Designing a minibinder against a Paenibacillus NIPSNAP domain-containing protein

Target sequence: MCKVFVEYTIDQENRLTYLYYMQKIIKQTGLELFEGTDQPGLFIEIWSDVNYTDYESMKIERLNPIKGSVWESFEDMILGGLSKLHIWHFSNPHTE

Starting binder, 93 residues: SDEELKELIEIVKELIKAMKNGEDKKKINKLFRKLHSRMMRFFRRRYERREEEEGEEEGEELIHAAYRYVFFPFSPEGLEALLDFFERLRRAQ

Computed backbone of the complex, before any changes:
Amino acid sequence: MCKVFVEYTIDQENRLTYLYYMQKIIKQTGLELFEGTDQPGLFIEIWSDVNYTDYESMKIERLNPIKGSVWESFEDMILGGLSKLHIWHFSNPHTE
Amino acid sequence: SDEELKELIEIVKELIKAMKNGEDKKKINKLFRKLHSRMMRFFRRRYERREEEEGEEEGEELIHAAYRYVFFPFSPEGLEALLDFFERLRRAQ
Repeated sequence: MCKVFVEYTIDQENRLTYLYYMQKIIKQTGLELFEGTDQPGLFIEIWSDVNYTDYESMKIERLNPIKGSVWESFEDMILGGLSKLHIWHFSNPHTE
Repeated sequence: SDEELKELIEIVKELIKAMKNGEDKKKINKLFRKLHSRMMRFFRRRYERREEEEGEEEGEELIHAAYRYVFFPFSPEGLEALLDFFERLRRAQ
């Protein structure tokens, strides 16, 4: 099983707009969204069952969205811009 | 490429079938996650291949229209329109 984690901090003035857009994406994709208990505005997206090749496409688009992409607006909503968006691919550890 | 467009067409067809058959929400969500990832790759390649001329600008508008799918809930009707769009795009190649 594979998961992609996406982490960033959202400026407080953009919080409501950000959550409004993310609710739509969550409804379609079933991704899980969490906010830091001790760090208000810090969000983690968890995308299940995304293989490494698809993760590579996500990484490129999330860090360098093309003009008109739904992800383009994240540059203005993320504290510090897209250079502060972090994305990783994790899979189940093999114990055998 | 034509292979990427074939993959998108297959994913959309499977989504339409799954939604019309009332299949499990987890399966449908997984197919949407796959569609999102493959759409990102497909449209990025089209965007990067465009030339600076005005013909590229018209193609860019078409790509941007397809990107708007993320803000609209997909329904079987919306997915059928998306399928028709991809099939028309493939024939224009």

The site takes in the target's helical stretch from Lys24 to Thr29, strand residues Trp47 and Ser48, a second helical stretch from Asp54 to Glu61, and the loop from Asn64 to Val70 leading into Trp71 and Glu72. All structures and binding outcomes here are computed, and none comes from an assay. Every mutation is in the binder, and each mutant is compared with the baseline, the best design so far. The starting binder has no reliable predicted position on the target.

Do p.His36Leu, p.Ser37Ile and p.Phe71Tyr make this a better binder? Yes, far better by prediction, and this becomes the baseline. The binder now settles into place. On its second helix, Leu36 rests against target Trp47, and Ile37 against target Val50, Asp54 and Met58. Tyr71, on the third helix, only grazes the target. Replacing polar side chains with greasy ones plausibly suits this partly hydrophobic patch, though no mutation is tested alone.

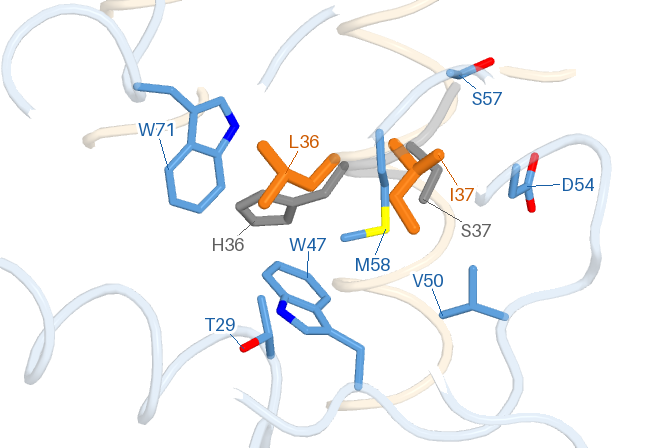
Binder mutations p.Ser37Ile and p.His36Leu near target Trp47, Val50 and Met58, with old side chains gray, new ones orange and target residues blue. Only one of the repeated predictions is pictured each time, with dashes for its possible hydrogen bonds; the description keeps to bonds found in a majority of the models.

What happens to binding with p.His64Arg and p.Phe72Met? It is predicted to go up, and both are kept. Like the histidine, Arg64 lies against target Gly68, but its long, positive side chain also forms a salt bridge with target Glu72, the likeliest source of the gain. Position 72 only brushes target Gln28, before and after.

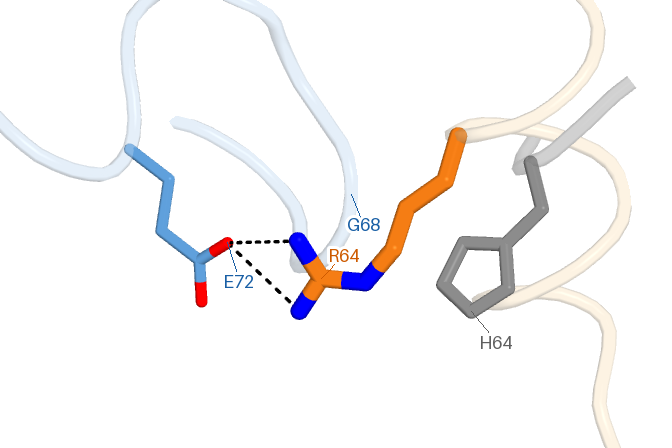
Mutation p.His64Arg with target Gly68 and Glu72.

Is the pair p.Phe32Ala and p.Arg33Ala neutral for binding? No, it is predicted to be highly detrimental, so the baseline stands. On the second helix, Phe32 leans on target Gln28, while Arg33 hydrogen-bonds to the backbone of target Thr29 and Ser48 and pairs with Asp49. The alanines keep some packing on target Thr29 and Trp47, but a methyl group cannot supply those polar links.

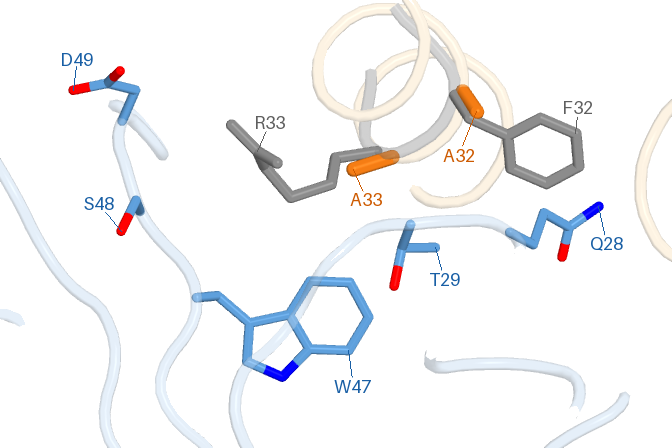
Mutations p.Arg33Ala and p.Phe32Ala with target Gln28, Thr29, Ser48 and Asp49.

In short, what should we expect from p.Arg38Tyr, p.Met40Tyr and p.Arg44Leu? Much weaker predicted binding, and they are dropped. Removing the two second-helix arginines costs salt bridges to target Asp54 and Glu61, plus a hydrogen bond to the target's Asn64 backbone. Tyr40 touches target Ile66 but loses methionine's contact with Trp71. Uncharged side chains seem poor partners for this acidic stretch.

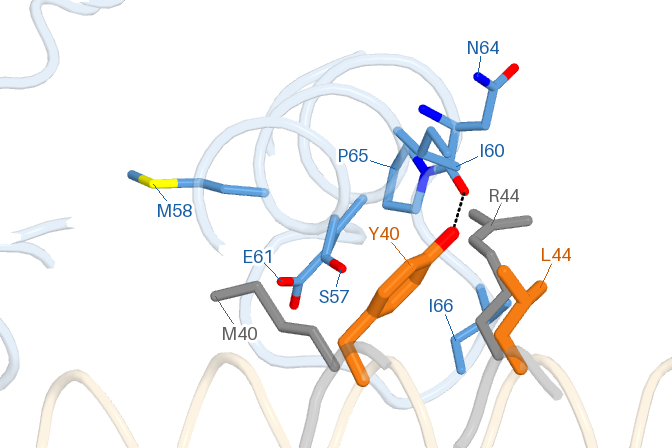
Mutations p.Met40Tyr and p.Arg44Leu with target Glu61, Asn64 and Ile66.

Do p.Ile37Thr, p.Val70Gln and p.Tyr71Val improve the binder? No, the prediction is worse, and the baseline stays. The smaller, more polar Thr37 loses target Val50. Gln70 lacks the backbone hydrogen bond that valine makes to target Gln28, and Val71 gives up tyrosine's packing on target Lys24, Ile25 and Val70. Any of these losses could contribute.

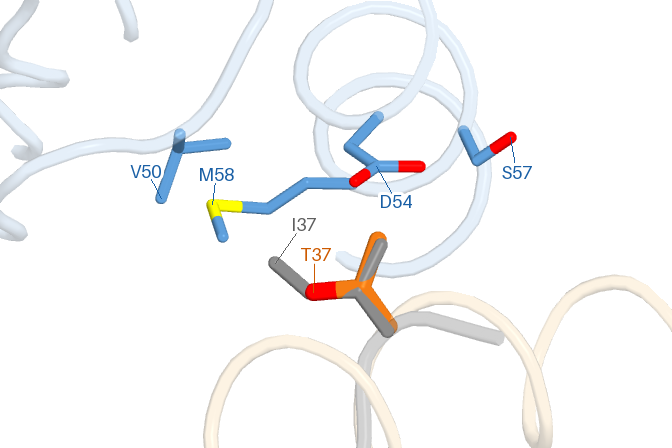
Mutation p.Ile37Thr with target Val50, Asp54 and Met58.

How does binding respond to p.Asn29Asp, p.Arg41Pro and p.Tyr71His? It likely goes down, so none is kept. On the second helix, Asn29 hydrogen-bonds to the backbone of target Lys27 and Gln28. Aspartate, with no side-chain hydrogen to donate, does not. Pro41 forfeits arginine's bonds to target Asp54 and Ser57 and may strain the helix, while His71 retains only target Val70.

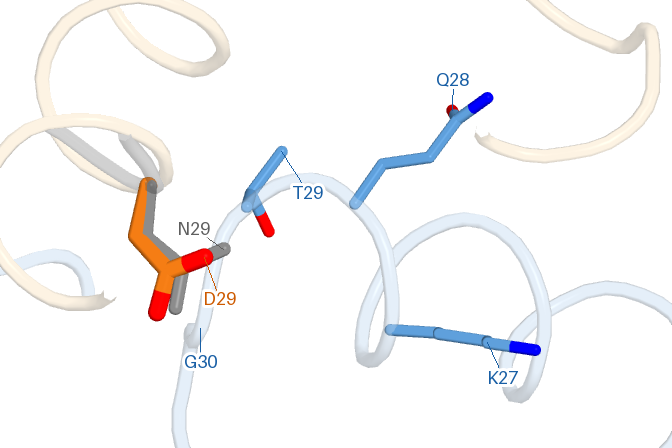
Mutation p.Asn29Asp with target Lys27, Gln28, Thr29 and Gly30.

Are p.Glu60Ala, p.Tyr71Val and p.Met72Asp neutral together? No, they are predicted to be beneficial, giving a new baseline. Where methionine hardly touches the target, Asp72 forms a salt bridge with target Lys24. Ala60, on the third helix, still meets target Lys67. Val71 now packs against target Lys24 and bonds through its backbone to Gln28. The same valine makes no lasting contact in the earlier mutant, so its role appears to depend on its neighbours.

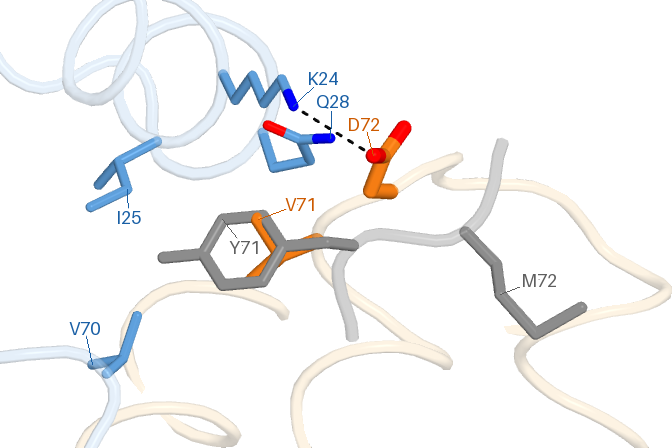
Mutations p.Tyr71Val and p.Met72Asp with target Lys24, Ile25 and Gln28.

What is the expected effect of p.Arg41Lys, p.Arg64Asp, p.Tyr67His and p.Phe74Met? They are expected to diminish binding and are set aside. Asp64 loses contact, perhaps repelled by arginine's partner, target Glu72. His67 leaves target Ser69 and Val70, which tyrosine covers. Lys41 lacks the salt bridge to target Asp54, and Met74, in the loop after the third helix, has less contact with target Gln28 than phenylalanine does.

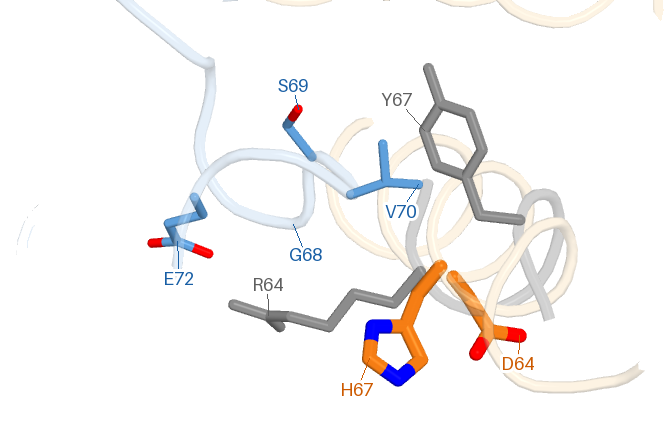
Mutations p.Tyr67His and p.Arg64Asp with target Gly68, Ser69, Val70 and Glu72.

Do p.Ile37Val, p.Ala60Asp and p.Val71Ile make a better binder? No, it is predicted to be about the same, and the baseline stays. Val37 loses target Val50 and Met58, while Ile71 trades target Lys24 and Gln28 for Tyr21, Ile25 and Val70. Lost and gained packing may cancel. Asp60 touches target Lys67 as alanine does, without forming a salt bridge.

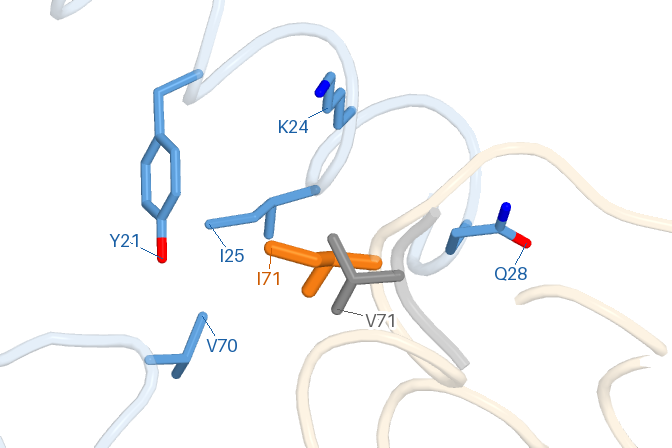
Mutation p.Val71Ile with target Tyr21, Lys24, Ile25 and Val70.

What happens to binding with p.Arg33Lys, p.Met40Arg, p.Arg41Ile and p.Ile63Ala? It is predicted to fall sharply, and all four are discarded. The binder no longer has a reliable placement, so only the old contacts offer clues. Lysine keeps the charge of Arg33 but may not reproduce its several hydrogen bonds. Arg40 puts a charge where methionine meets target Trp71, Ile41 cannot pair with target Asp54, and Ala63 shortens a side chain that lies on target Ile66 and Gly68.

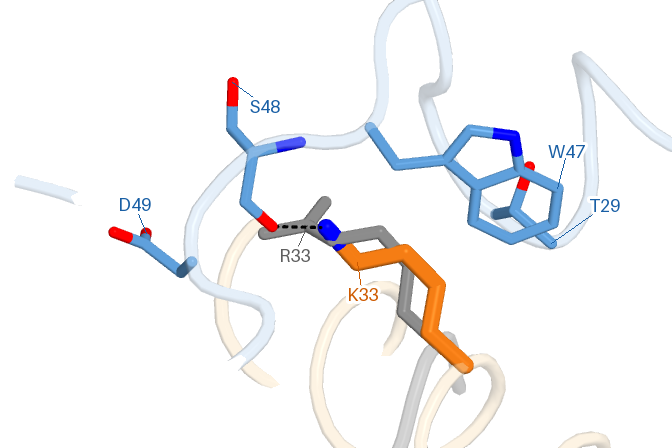
Mutation p.Arg33Lys with target Thr29, Trp47, Ser48 and Asp49.

Is the set p.Ile63Val, p.Arg64Glu and p.Tyr67Leu neutral? No, it is detrimental by prediction and is not kept. All three sit on the third helix, facing the target's loop. Val63 only skims that loop, Leu67 meets target Gly68 instead of Ser69 and Val70, and Glu64 loses contact. An acid again seems ill suited to facing target Glu72.

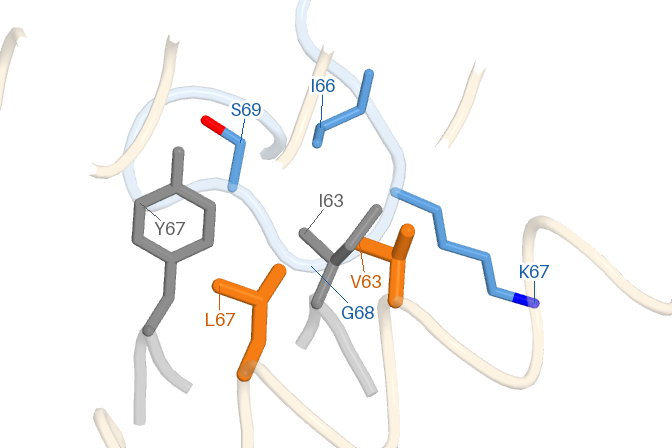
Mutations p.Tyr67Leu and p.Ile63Val with target Ile66, Gly68 and Ser69, the old binder laid onto the new pose.

Briefly, what should p.Arg38His, p.Met40His and p.Ala60Leu do? They are expected to diminish binding greatly, leaving the baseline in place. His38, shorter than arginine and mostly uncharged, loses the salt bridge to target Asp54. Yet His40 keeps methionine's partners and adds a hydrogen bond to target Trp71, and Leu60 still meets target Lys67. Binder Val71 and Phe74 also let go of target Gln28, but the contacts only partly explain so large a drop.

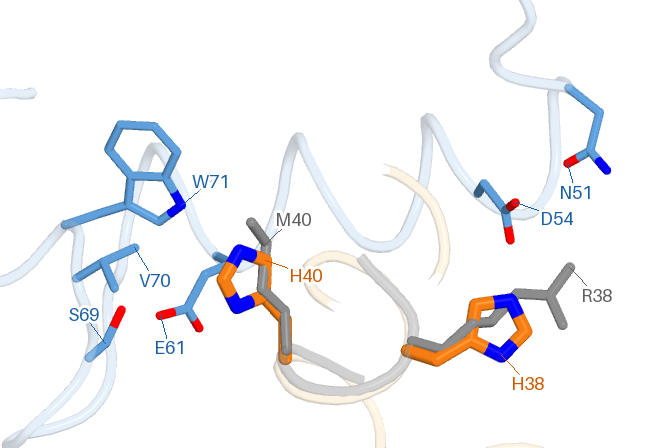
Mutations p.Met40His and p.Arg38His with target Asp54, Glu61 and Trp71.

Do p.Met40Ala and p.Tyr67Glu make this binder better? No, they are predicted to make it worse, and neither is kept. Ala40 still touches target Glu61 but no longer reaches Trp71. Glu67 leaves target Ser69 and Val70 and only grazes Gly68. Both mutations remove nonpolar surface, which probably loosens the fit.

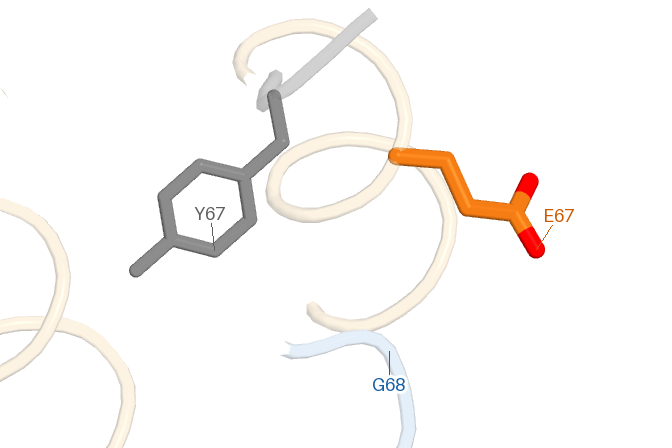
Mutation p.Tyr67Glu with target Gly68, the old binder laid onto the new pose.

Where does binding go with p.Lys25Gln, p.Phe32Leu and p.Leu36Val? It likely goes down, so the baseline holds. Along the second helix, Gln25 loses lysine's hydrogen bond to the target's Lys27 backbone, and Leu32 keeps target Gln28 but loses Thr29. Val36 still meets target Trp47, though valine is smaller and less comfortable in a helix than leucine.

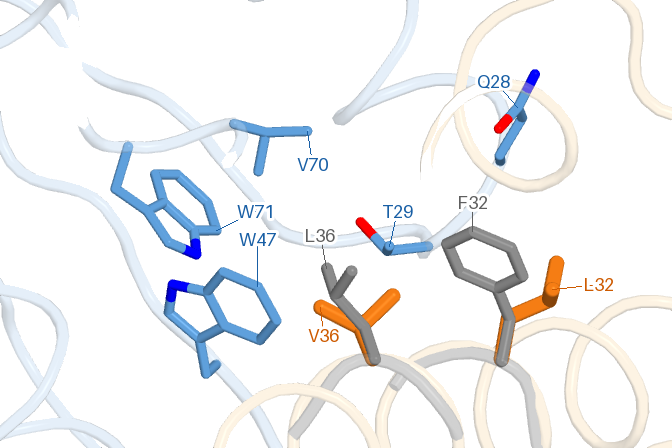
Mutations p.Leu36Val and p.Phe32Leu with target Gln28, Thr29 and Trp47.

Are p.Phe32Met, p.Glu56Lys, p.Ala60Leu and p.Arg64Leu neutral as a group? No, they are predicted to be detrimental and are dropped. Lys56 and Leu60 both lose target Lys67, the former perhaps through repulsion between like charges. Leu64 cannot keep the salt bridge to target Glu72. Met32 holds target Gln28 but, unlike phenylalanine here, misses Thr29.

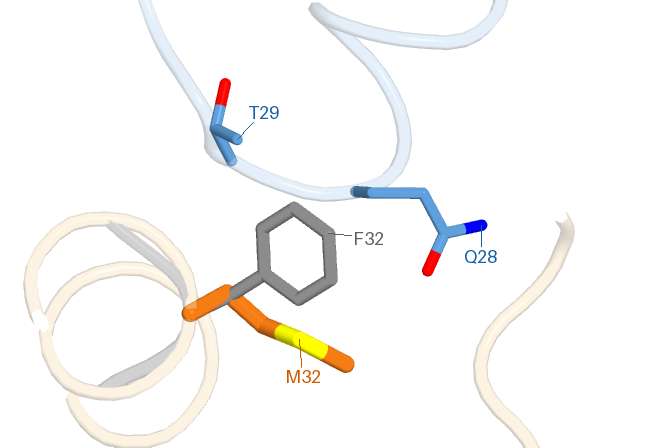
Mutation p.Phe32Met with target Gln28 and Thr29.

What can we expect of p.Arg41Lys, p.Arg68His, p.Pro73Ala and p.Phe74Glu? They are expected to enhance binding, and all are carried forward. In the binder's loop, Glu74 exchanges packing on target Gln28 for a salt bridge with Lys27. Ala73, which has the backbone NH that proline lacks, gains a hydrogen bond to target Gln28. Position 68 makes no steady contact either way. Lys41 gives up arginine's bonds to target Asp54 and Ser57, so the loop's gains may outweigh that loss.

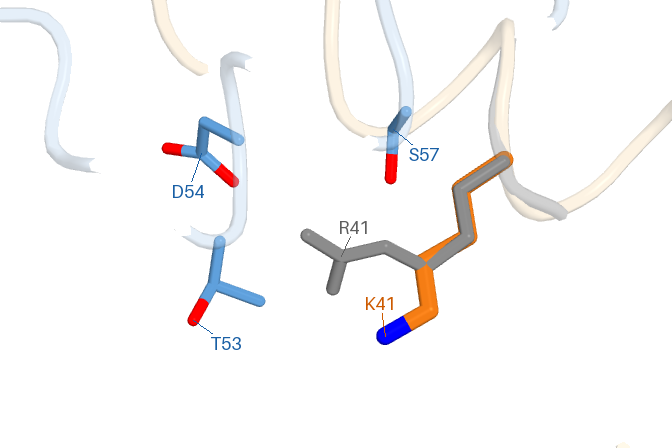
Mutation p.Arg41Lys with target Thr53, Asp54 and Ser57.

That mutant is the best design overall, with a confidently modelled interface and far better predicted binding than the start.

Final binder: SDEELKELIEIVKELIKAMKNGEDKKKINKLFRKLLIRMMKFFRRRYERREEEEGEEEGAELIRAAYHYVVDAESPEGLEALLDFFERLRRAQ

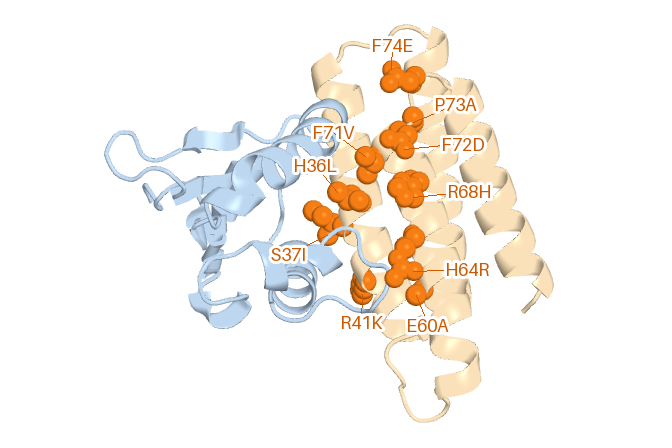
The whole final complex, with the target pale blue, the binder pale orange and side chains that differ from the start as orange spheres.

What, then, does this target want? Because mutations come in groups, each preference is an inference. The predictions favor a hydrophobic centre on the binder's second helix: Leu36 on target Trp47, Ile37 on target Val50 and Met58, and Met40 on target Trp71. Beside it, they favor binder Phe32 on target Gln28, Asn29 near target Thr29, and Ile63 and Tyr67 along the target's loop.

Around that packing, they favor matched charges. Binder arginines 33, 38, 44 and 64 pair with target Asp49, Asp54, Glu61 and Glu72, respectively. Binder Glu57, Asp72 and Glu74 pair with target Lys67, Lys24 and Lys27, while the binder's backbone at 70, 71 and 73 bonds to target Gln28. Positions 41, 60 and 71 appear more forgiving, depending on their company. The predictions argue against replacing those four arginines, placing an acid at 64 or a lysine at 56, and giving up Phe32, Met40 or Tyr67.